Mutational analysis of a minibinder designed against AlkX

The binder covers a surface of helices and loops on AlkX, an HTH-type transcriptional regulator from Actinomycetes, where acidic side chains lie beside nonpolar ones. The binder is a helical protein of 94 residues. All structures and effects on binding described here come from computational prediction, and none has been measured.

Target sequence: MSTPSATVAPVKRIPYAEASRALLRDSVLDAMRDLLLTRDWSAITLSDVARAAGISRQTIYNEFGSRQGLAQGYALRLADRLVDNVHASLDANVGNFYEAFLQGFRSFFAESAADPLVISLLTGVAKPDLLQLITTDSAPIITRASARLAPAFTDTWVATTDNDANVLSRAIVRLCLSYVSMPPEADHDVAADLARLITPFAERHGVINVP

Starting binder sequence: DEELREEIEDFYEEALDFLEEALELIEGLSEESQAKFLRRLKRFARVVKSVKEKTKNDKPLFRFARAILRAWMRNIYRKILRRLKEEADDDDDD

Predicted complex (target, then binder):
Amino acid sequence: MSTPSATVAPVKRIPYAEASRALLRDSVLDAMRDLLLTRDWSAITLSDVARAAGISRQTIYNEFGSRQGLAQGYALRLADRLVDNVHASLDANVGNFYEAFLQGFRSFFAESAADPLVISLLTGVAKPDLLQLITTDSAPIITRASARLAPAFTDTWVATTDNDANVLSRAIVRLCLSYVSMPPEADHDVAADLARLITPFAERHGVINVP
Amino acid sequence: DEELREEIEDFYEEALDFLEEALELIEGLSEESQAKFLRRLKRFARVVKSVKEKTKNDKPLFRFARAILRAWMRNIYRKILRRLKEEADDDDDD
Repeated sequence: MSTPSATVAPVKRIPYAEASRALLRDSVLDAMRDLLLTRDWSAITLSDVARAAGISRQTIYNEFGSRQGLAQGYALRLADRLVDNVHASLDANVGNFYEAFLQGFRSFFAESAADPLVISLLTGVAKPDLLQLITTDSAPIITRASARLAPAFTDTWVATTDNDANVLSRAIVRLCLSYVSMPPEADHDVAADLARLITPFAERHGVINVP
Repeated sequence: DEELREEIEDFYEEALDFLEEALELIEGLSEESQAKFLRRLKRFARVVKSVKEKTKNDKPLFRFARAILRAWMRNIYRKILRRLKEEADDDDDD
């Protein structure tokens, strides 16, 4: 195919490259998720994921750096679900801090409990890889998930300062990581606990005042 | 309810007027600051549209949401003005 019109050059290359890379990353993580439906993480290799995704093992290395980097990318996409759920619930519950947080956390914890990587962490053979990811090597997950969550507090009607949004986001991410990896007893409502904990801070430090 | 419909339309016009003014004001900011405020303004617009639809038959809920959204508008407006002042001061320092 010959290189055609001017419309290909500057604008389409930049958006296309970003869209293509995002599609590639999602395709790999989807393949990983599909394999996890029938296998523990300990039994899945990068070659397995590459085969399932229809790409080379080298391409996965280029995108994720390692098997551990792939698991990290998966965990970050799961954290994006927290971000999405919190945004959606805030939009749906204008002015009601508690209900917004409750709905967002409930959706996230329900989704994470059904997630095959989380199931592998909790019920598979306890593996240094997954434990290491959420303990000694958790800094990239905490840092990036916190940065992605902070706009839910600055850019919505909660309307905190950047500093308070960072305080909230770092705390929420760490607590969510802890609850996902070490769930309490079945009759304990984690989402309600977090919503109760966070609501007074958000009410006090959000700039929405009711006289 | 005719009164509720009028209140919703009045608030929608108020929100549109705010958006027009805010969009003009942020043009005076750096590109980085413009992008940050634009993200907030786009979300605000989406939420106003959602509230209009969700509250069209619920006067108490609409009036509650309106109060919150007005407070949010004031917050965004104050932050834009503060940022404009800060960036003007930085330019003078150079």

In the starting model, binder helix 2 places Arg40 by target Asp155 and Arg43 by target Asp91. Helix 3 sets Phe64, Ile68 and Leu69 against the target's Val94–Gly95 loop, and Trp72 against target Thr156 and Trp157. Each candidate is made from, and compared with, the best design so far, called the parent sequence. Residues belong to the binder unless assigned to the target.

Candidate 1, R43I/V47K, is predicted to bind much more weakly. In the parent sequence, Arg43 hydrogen-bonds to target His87 and forms a salt bridge with target Asp91, against which Val47 rests. The candidate cannot be placed reliably on the target, suggesting that a lysine at 47 is no simple substitute for the charge removed at 43.

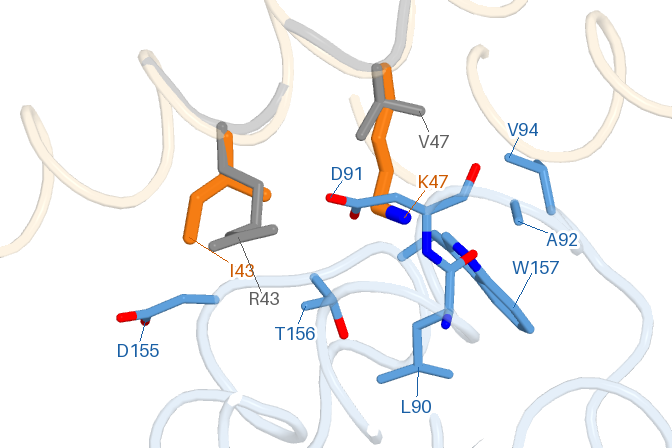
R43I/V47K overlaid on the parent pose near target Asp91 and Thr156, with old side chains in gray, new ones in orange and target residues in blue. The close-ups each come from a single predicted structure, whose polar contacts are dashed; the text counts only contacts that most of the models share.

Candidate 2, R40Q/R43K, is predicted to be harmless but offers no gain and is not kept. Gln40 stays against target Asp155 while giving up arginine's salt bridges to target Asp155 and Asp162 and its hydrogen bond to the target Thr154 backbone. Lys43 preserves the bridge to target Asp91 but loses target His87. The binder shifts and Asn75 meets target Ala159, which may offset the losses.

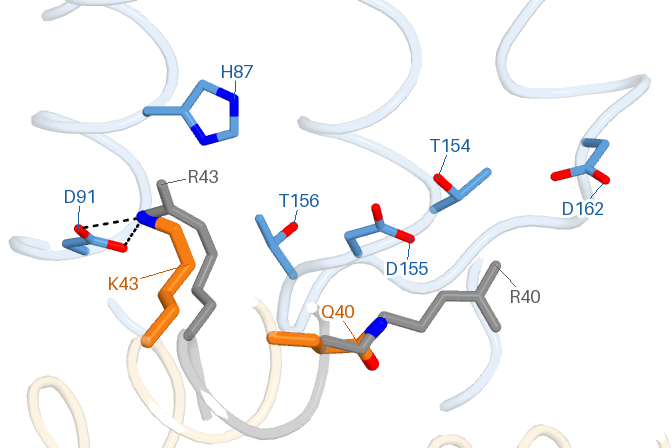
R40Q/R43K with target His87, Asp91, Asp155 and Asp162.

With K54V/L69Y, candidate 3, the modelled interface deteriorates sharply. Lys54 originally just grazes target Asp91 and Ala92, while Leu69 lies against target Val94. Tyrosine may be too bulky there, but no dependable complex emerges and the two mutations are not tested apart.

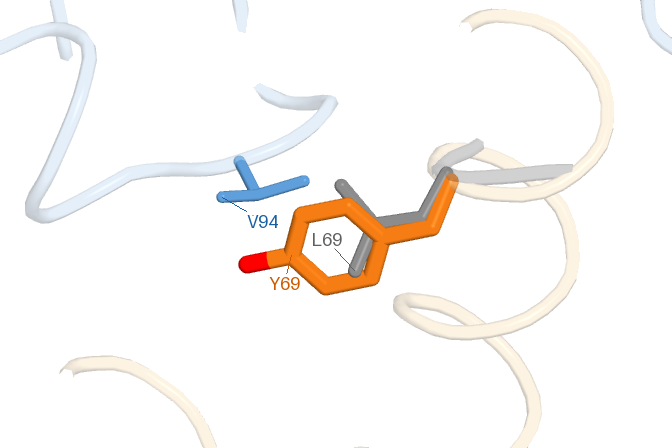
L69Y superimposed on the parent pose beside target Val94.

Candidate 4, L69M/K79Y, comes out level in the prediction, and the parent sequence stands. Methionine, flexible and nonpolar, maintains leucine's contact with target Val94. Tyr79 loses lysine's hydrogen bond to the target Thr160 backbone and only brushes target Asp162, so that bond appears dispensable.

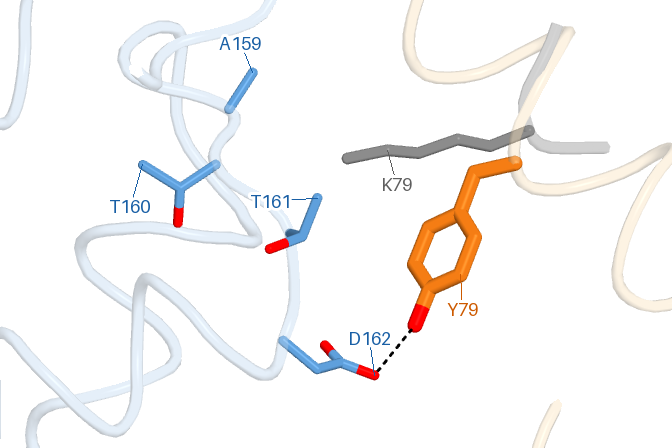
K79Y alongside target Thr160 and Asp162.

Candidate 5, A65Q/I68V, is expected to enhance affinity greatly and becomes the parent sequence. Ala65 scarcely reaches target Val94, whereas the longer Gln65 lies against it and hydrogen-bonds to its backbone. The smaller Val68 retains isoleucine's contacts with target Val94, Gly95, Trp157 and Ile208, and Asn75 gains contact with target Ala159. Loops often leave backbone groups free to pair with an amide, making Gln65 a plausible source of the gain, although its effect is not isolated.

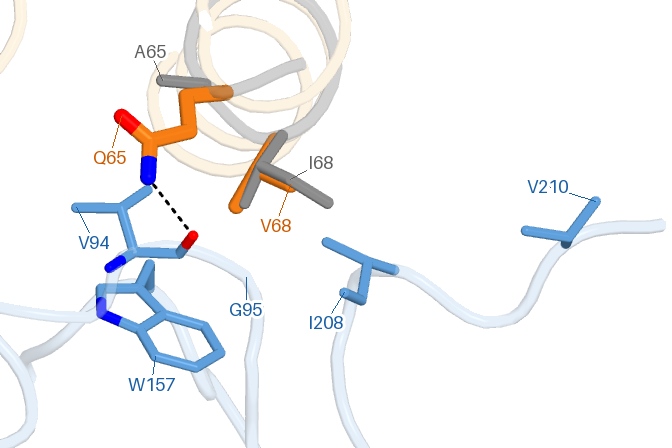
A65Q/I68V among target Val94, Gly95, Trp157 and Ile208.

R43S/Q65L/W72Q/N75Y, candidate 6, falls far behind in the prediction. It removes the Arg43 salt bridge, the Gln65 amide, and the Trp72 ring, which covers target Thr156 and Trp157 and hydrogen-bonds to the former's backbone. It also enlarges residue 75 beside target Ala159 and Val207. No reliable binding mode is found, perhaps because so many anchors change together.

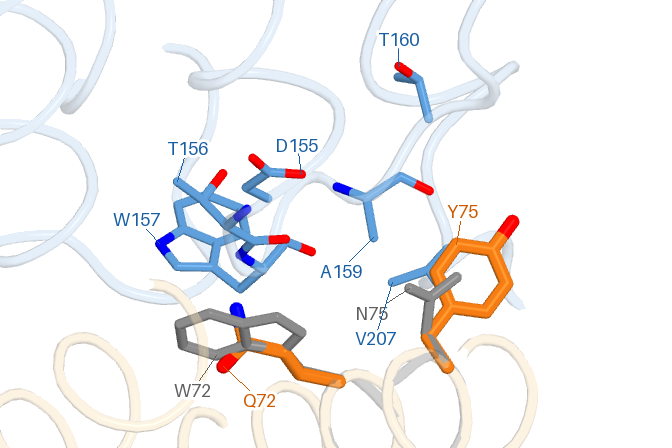
W72Q and N75Y laid over the parent pose near target Thr156, Trp157, Ala159 and Val207.

Candidate 7, R40K/Q65I/V68S/N75T, is predicted to be very harmful. Its position on the target is uncertain, so only the old contacts offer clues. Lysine preserves the charge near target Asp155 and threonine stays small near target Ala159. However, isoleucine cannot reproduce the Gln65 hydrogen bond, and serine puts a hydroxyl into the largely nonpolar site of Val68, either of which could be costly.

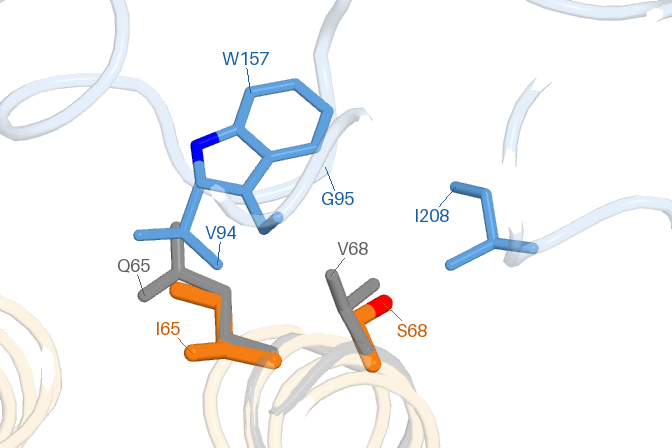
Q65I and V68S on the parent pose, with target Val94, Gly95, Trp157 and Ile208.

For candidate 8, R43N/R46H/W72T/N75E, a large reduction in affinity is expected. Both arginines form salt bridges with target Asp91 in the parent sequence, and threonine is too small to replace Trp72 over target Thr156 and Trp157. Glu75 also adds negative charge facing an already acidic surface. These are possible causes only, since the candidate has no trustworthy bound model.

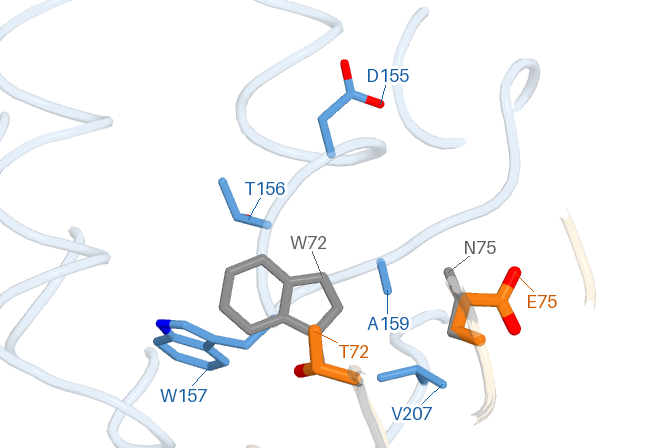
W72T and N75E overlaid on the parent pose by target Asp155, Thr156, Trp157 and Ala159.

With R43T/K52A, candidate 9, the modelled interface improves, and both mutations are carried forward. Thr43 abandons target His87 and Asp91 and only skims target Asp155, while residue 52 has no stable target contact in either form. The binder shifts, Lys79 bonds to the target Thr160 backbone, and Val47 and Asn75 loosen their contacts. These changes do not readily explain the gain, but they show that the model can do without Arg43.

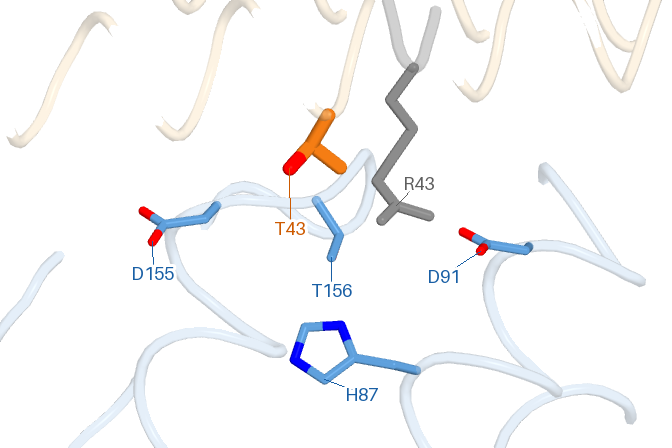
R43T with target His87, Asp91, Asp155 and Thr156.

Candidate 10, V47R/Q65F, is predicted to bind far more weakly. A long, charged residue replaces a valine lying just within reach of target Asp91 and Val94, and phenylalanine cannot make the Gln65 hydrogen bond. No convincing complex results. Crowding at 47 would also fit candidate 1, though the change at 65 might suffice.

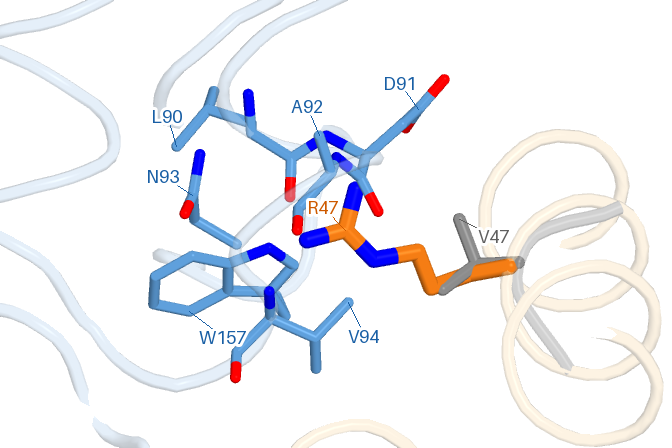
V47R superimposed on the parent pose near target Asp91 and Val94.

Candidate 11, Q34M/L38F/F64Y/R74M, comes out behind in the prediction. Tyr64 keeps phenylalanine's contact with target Gly95 and adds a hydrogen bond to its backbone, while the other positions make no lasting target contact before or after. The contacts leave the decline unexplained, and an added hydrogen bond evidently does not guarantee a better design.

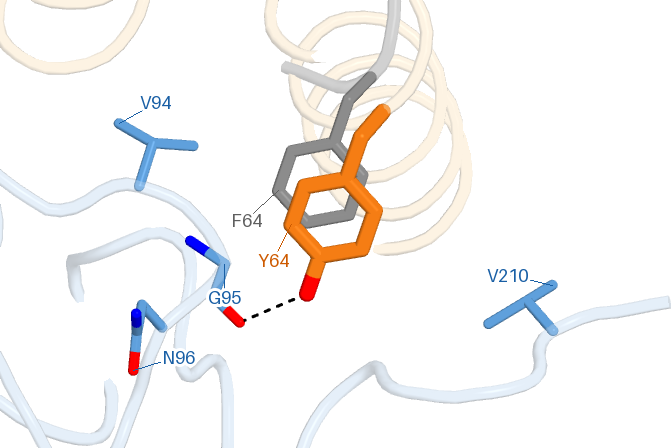
F64Y beside target Val94, Gly95 and Asn96.

R40Q/P60K, candidate 12, is expected to reduce affinity substantially. Gln40 still touches target Asp155 but lacks the salt bridges to target Asp155 and Asp162, and Lys79 moves its backbone bond from target Thr160 to target Thr154. Residue 60 stays off the interface. Because candidate 2 tolerates R40Q, the loss of a proline that may shape the start of helix 3 is a possible cause, though an unproven one.

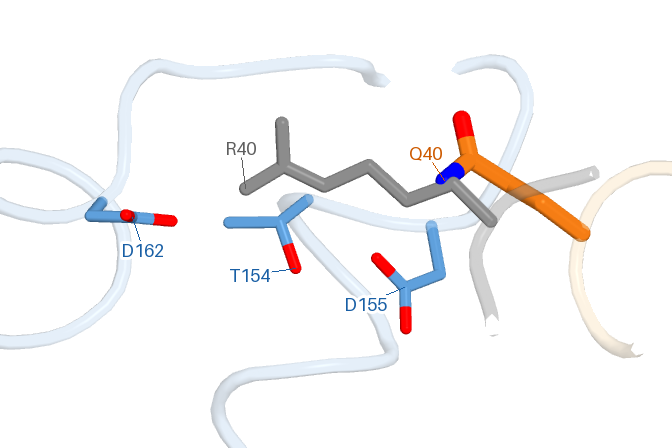
R40Q with target Thr154, Asp155 and Asp162.

In candidate 13, R46Y/N75L, the modelled interface deteriorates. Tyr46 rests against target Asp91 but cannot form arginine's salt bridge. Leu75 reaches target Val210, where asparagine only grazed target Ala159 and Val207. Thr43 meets target Thr156, and Lys79 loses its bond to target Thr160. The new packing may not repay the polar interactions lost.

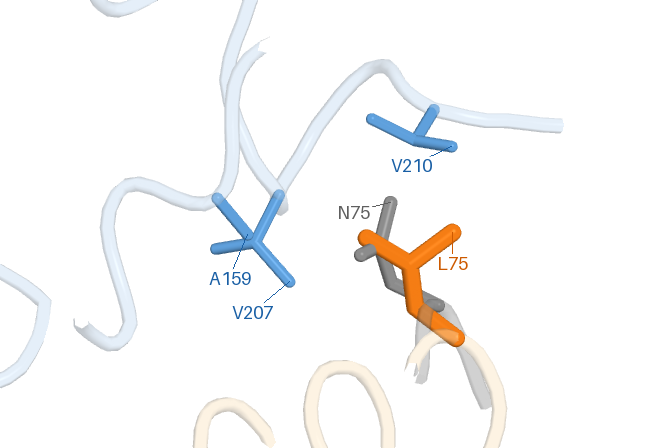
N75L near target Ala159, Val207 and Val210.

Candidate 14, L29H/A71F, is predicted to be harmful. Neither original residue contacts the target steadily, and the new Phe71 makes only glancing contact with target Ile208. The interface offers no clear explanation; histidine at loop position 29 could instead disturb the binder's own packing.

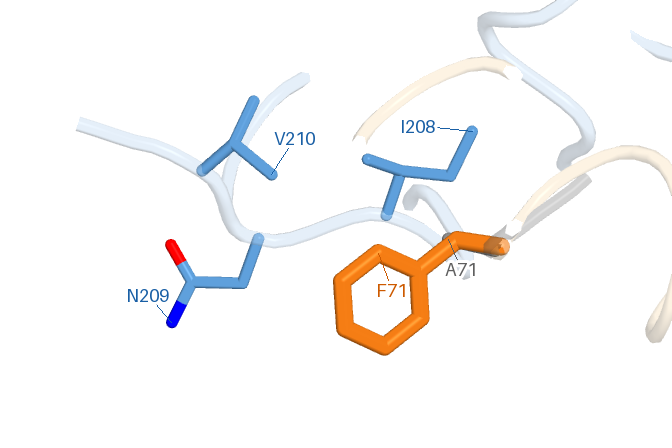
A71F next to target Ile208, Asn209 and Val210.

Weaker binding is predicted for candidate 15, E27Q/T43R/F64V/W72M. Val64 no longer reaches target Gly95, and Met72 stays against target Thr156 and Trp157 without tryptophan's hydrogen bond. In a shifted pose, Arg43 takes over the bridge to target Asp91 from Arg46, Val47 regains that aspartate, and Lys79 switches from target Thr160 to target Thr154. Residue 27 remains off the interface. Loss of the aromatic side chains is a reasonable explanation, though neither is tested alone.

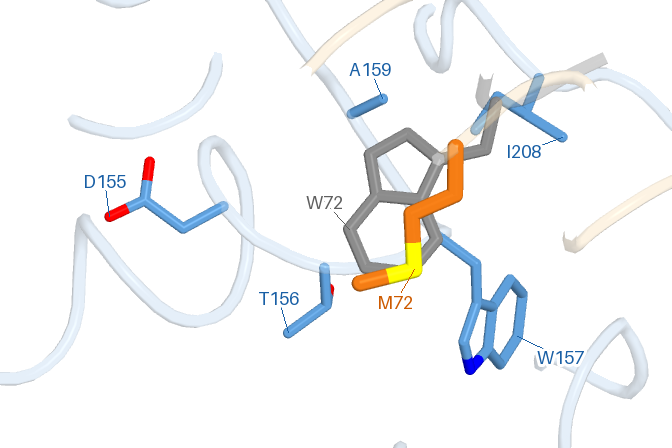
W72M with target Asp155, Thr156 and Trp157.

Candidate 16, L19I/R40Q/T43R/Y77R, is predicted to bind more tightly and becomes the parent sequence. The restored Arg43 lies against target His87 and pairs with target Asp91, while Gln40 keeps contact with target Asp155 without arginine's salt bridges. Val47, Trp72 and Asn75 gain contacts with target Asp91, Asp155 and Ala159, respectively, as the Arg46 bridge and the Lys79 bond to target Thr160 disappear. Unlike in candidate 15, Arg43 returns with Phe64 and Trp72 intact, which may matter. Residues 19 and 77 have no steady target contact but could contribute indirectly.

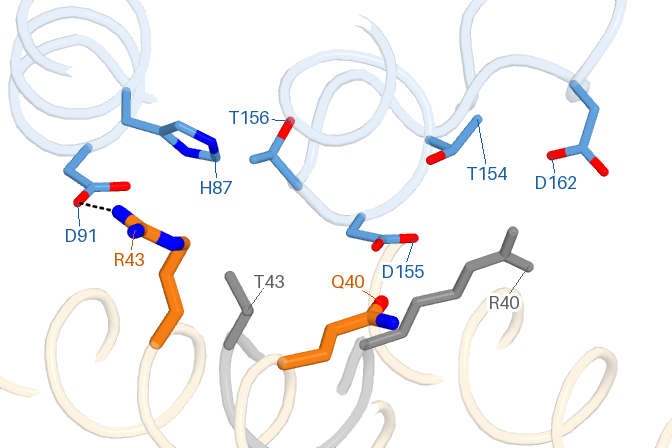
R40Q and T43R among target His87, Asp91, Asp155 and Asp162.

Candidate 17, E31F/E32F/Q65I/V68F, comes out far behind in the prediction. The two glutamates lie outside the parent interface, whereas Gln65 bonds to target Val94 and Val68 fits against target Val94, Gly95 and Trp157. Losing that bond and forcing a ring into the valine's space could explain why no credible bound arrangement is found.

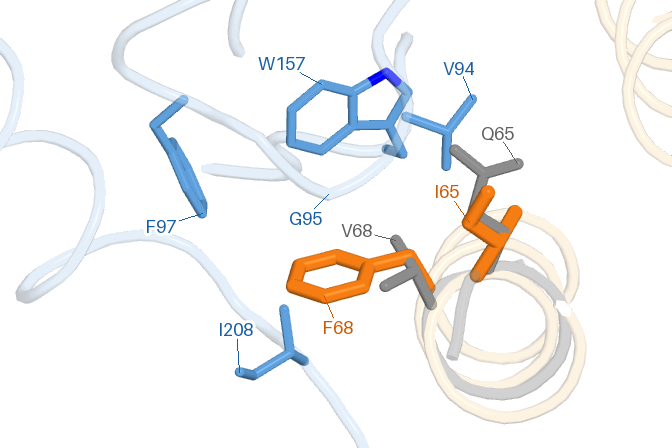
Q65I and V68F with target Val94, Gly95, Phe97 and Trp157.

With E31F/N75D, candidate 18, the modelled interface deteriorates severely. Phe31 gains a contact with target Val11, and Asp75 keeps asparagine's contact with target Ala159, but Lys79 loses its salt bridge to target Asp155. A carboxylate one helical turn from Lys79 might divert that lysine or be repelled by the acidic surface, although a cost from Phe31 cannot be excluded.

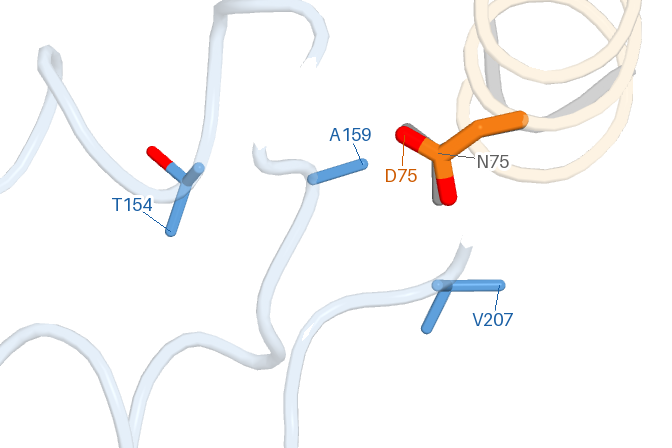
N75D beside target Thr154, Ala159 and Val207.

The best design overall is candidate 16, which carries L19I/R40Q/K52A/A65Q/I68V/Y77R relative to the start. Its interface is modelled with confidence, and it is predicted to bind much more tightly than the starting design.

Final binder sequence: DEELREEIEDFYEEALDFIEEALELIEGLSEESQAKFLRQLKRFARVVKSVAEKTKNDKPLFRFQRAVLRAWMRNIRRKILRRLKEEADDDDDD

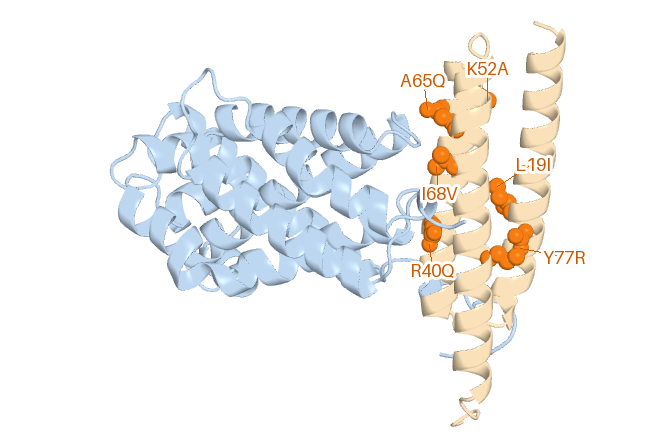
The whole final complex, with the target in pale blue, the binder in pale orange and side chains that differ from the start as orange spheres.

The predictions favor a binder whose helix 3 engages both target loops. This calls for glutamine at 65 to bond with the target Val94 backbone, a compact aliphatic residue at 68, phenylalanine at 64 over target Gly95, and tryptophan at 72 against target Thr156 and Trp157. Val51 and leucine or methionine at 69 add nonpolar contact with target Val94, while small Ala71 and neutral Asn75 meet target Val207 and Ala159. Near the acidic residues, the favored design pairs Arg43, supported by Val47, with target Asp91, and Gln40 and Lys79 with target Asp155, although individual salt bridges appear exchangeable.

The predictions disfavor nonpolar replacements at 65, serine or phenylalanine at 68, loss of Trp72, long basic residues at 47, aromatic rings at 69 or 71, and acids at 75. Each of these was tried only alongside other mutations, so each caution remains an inference.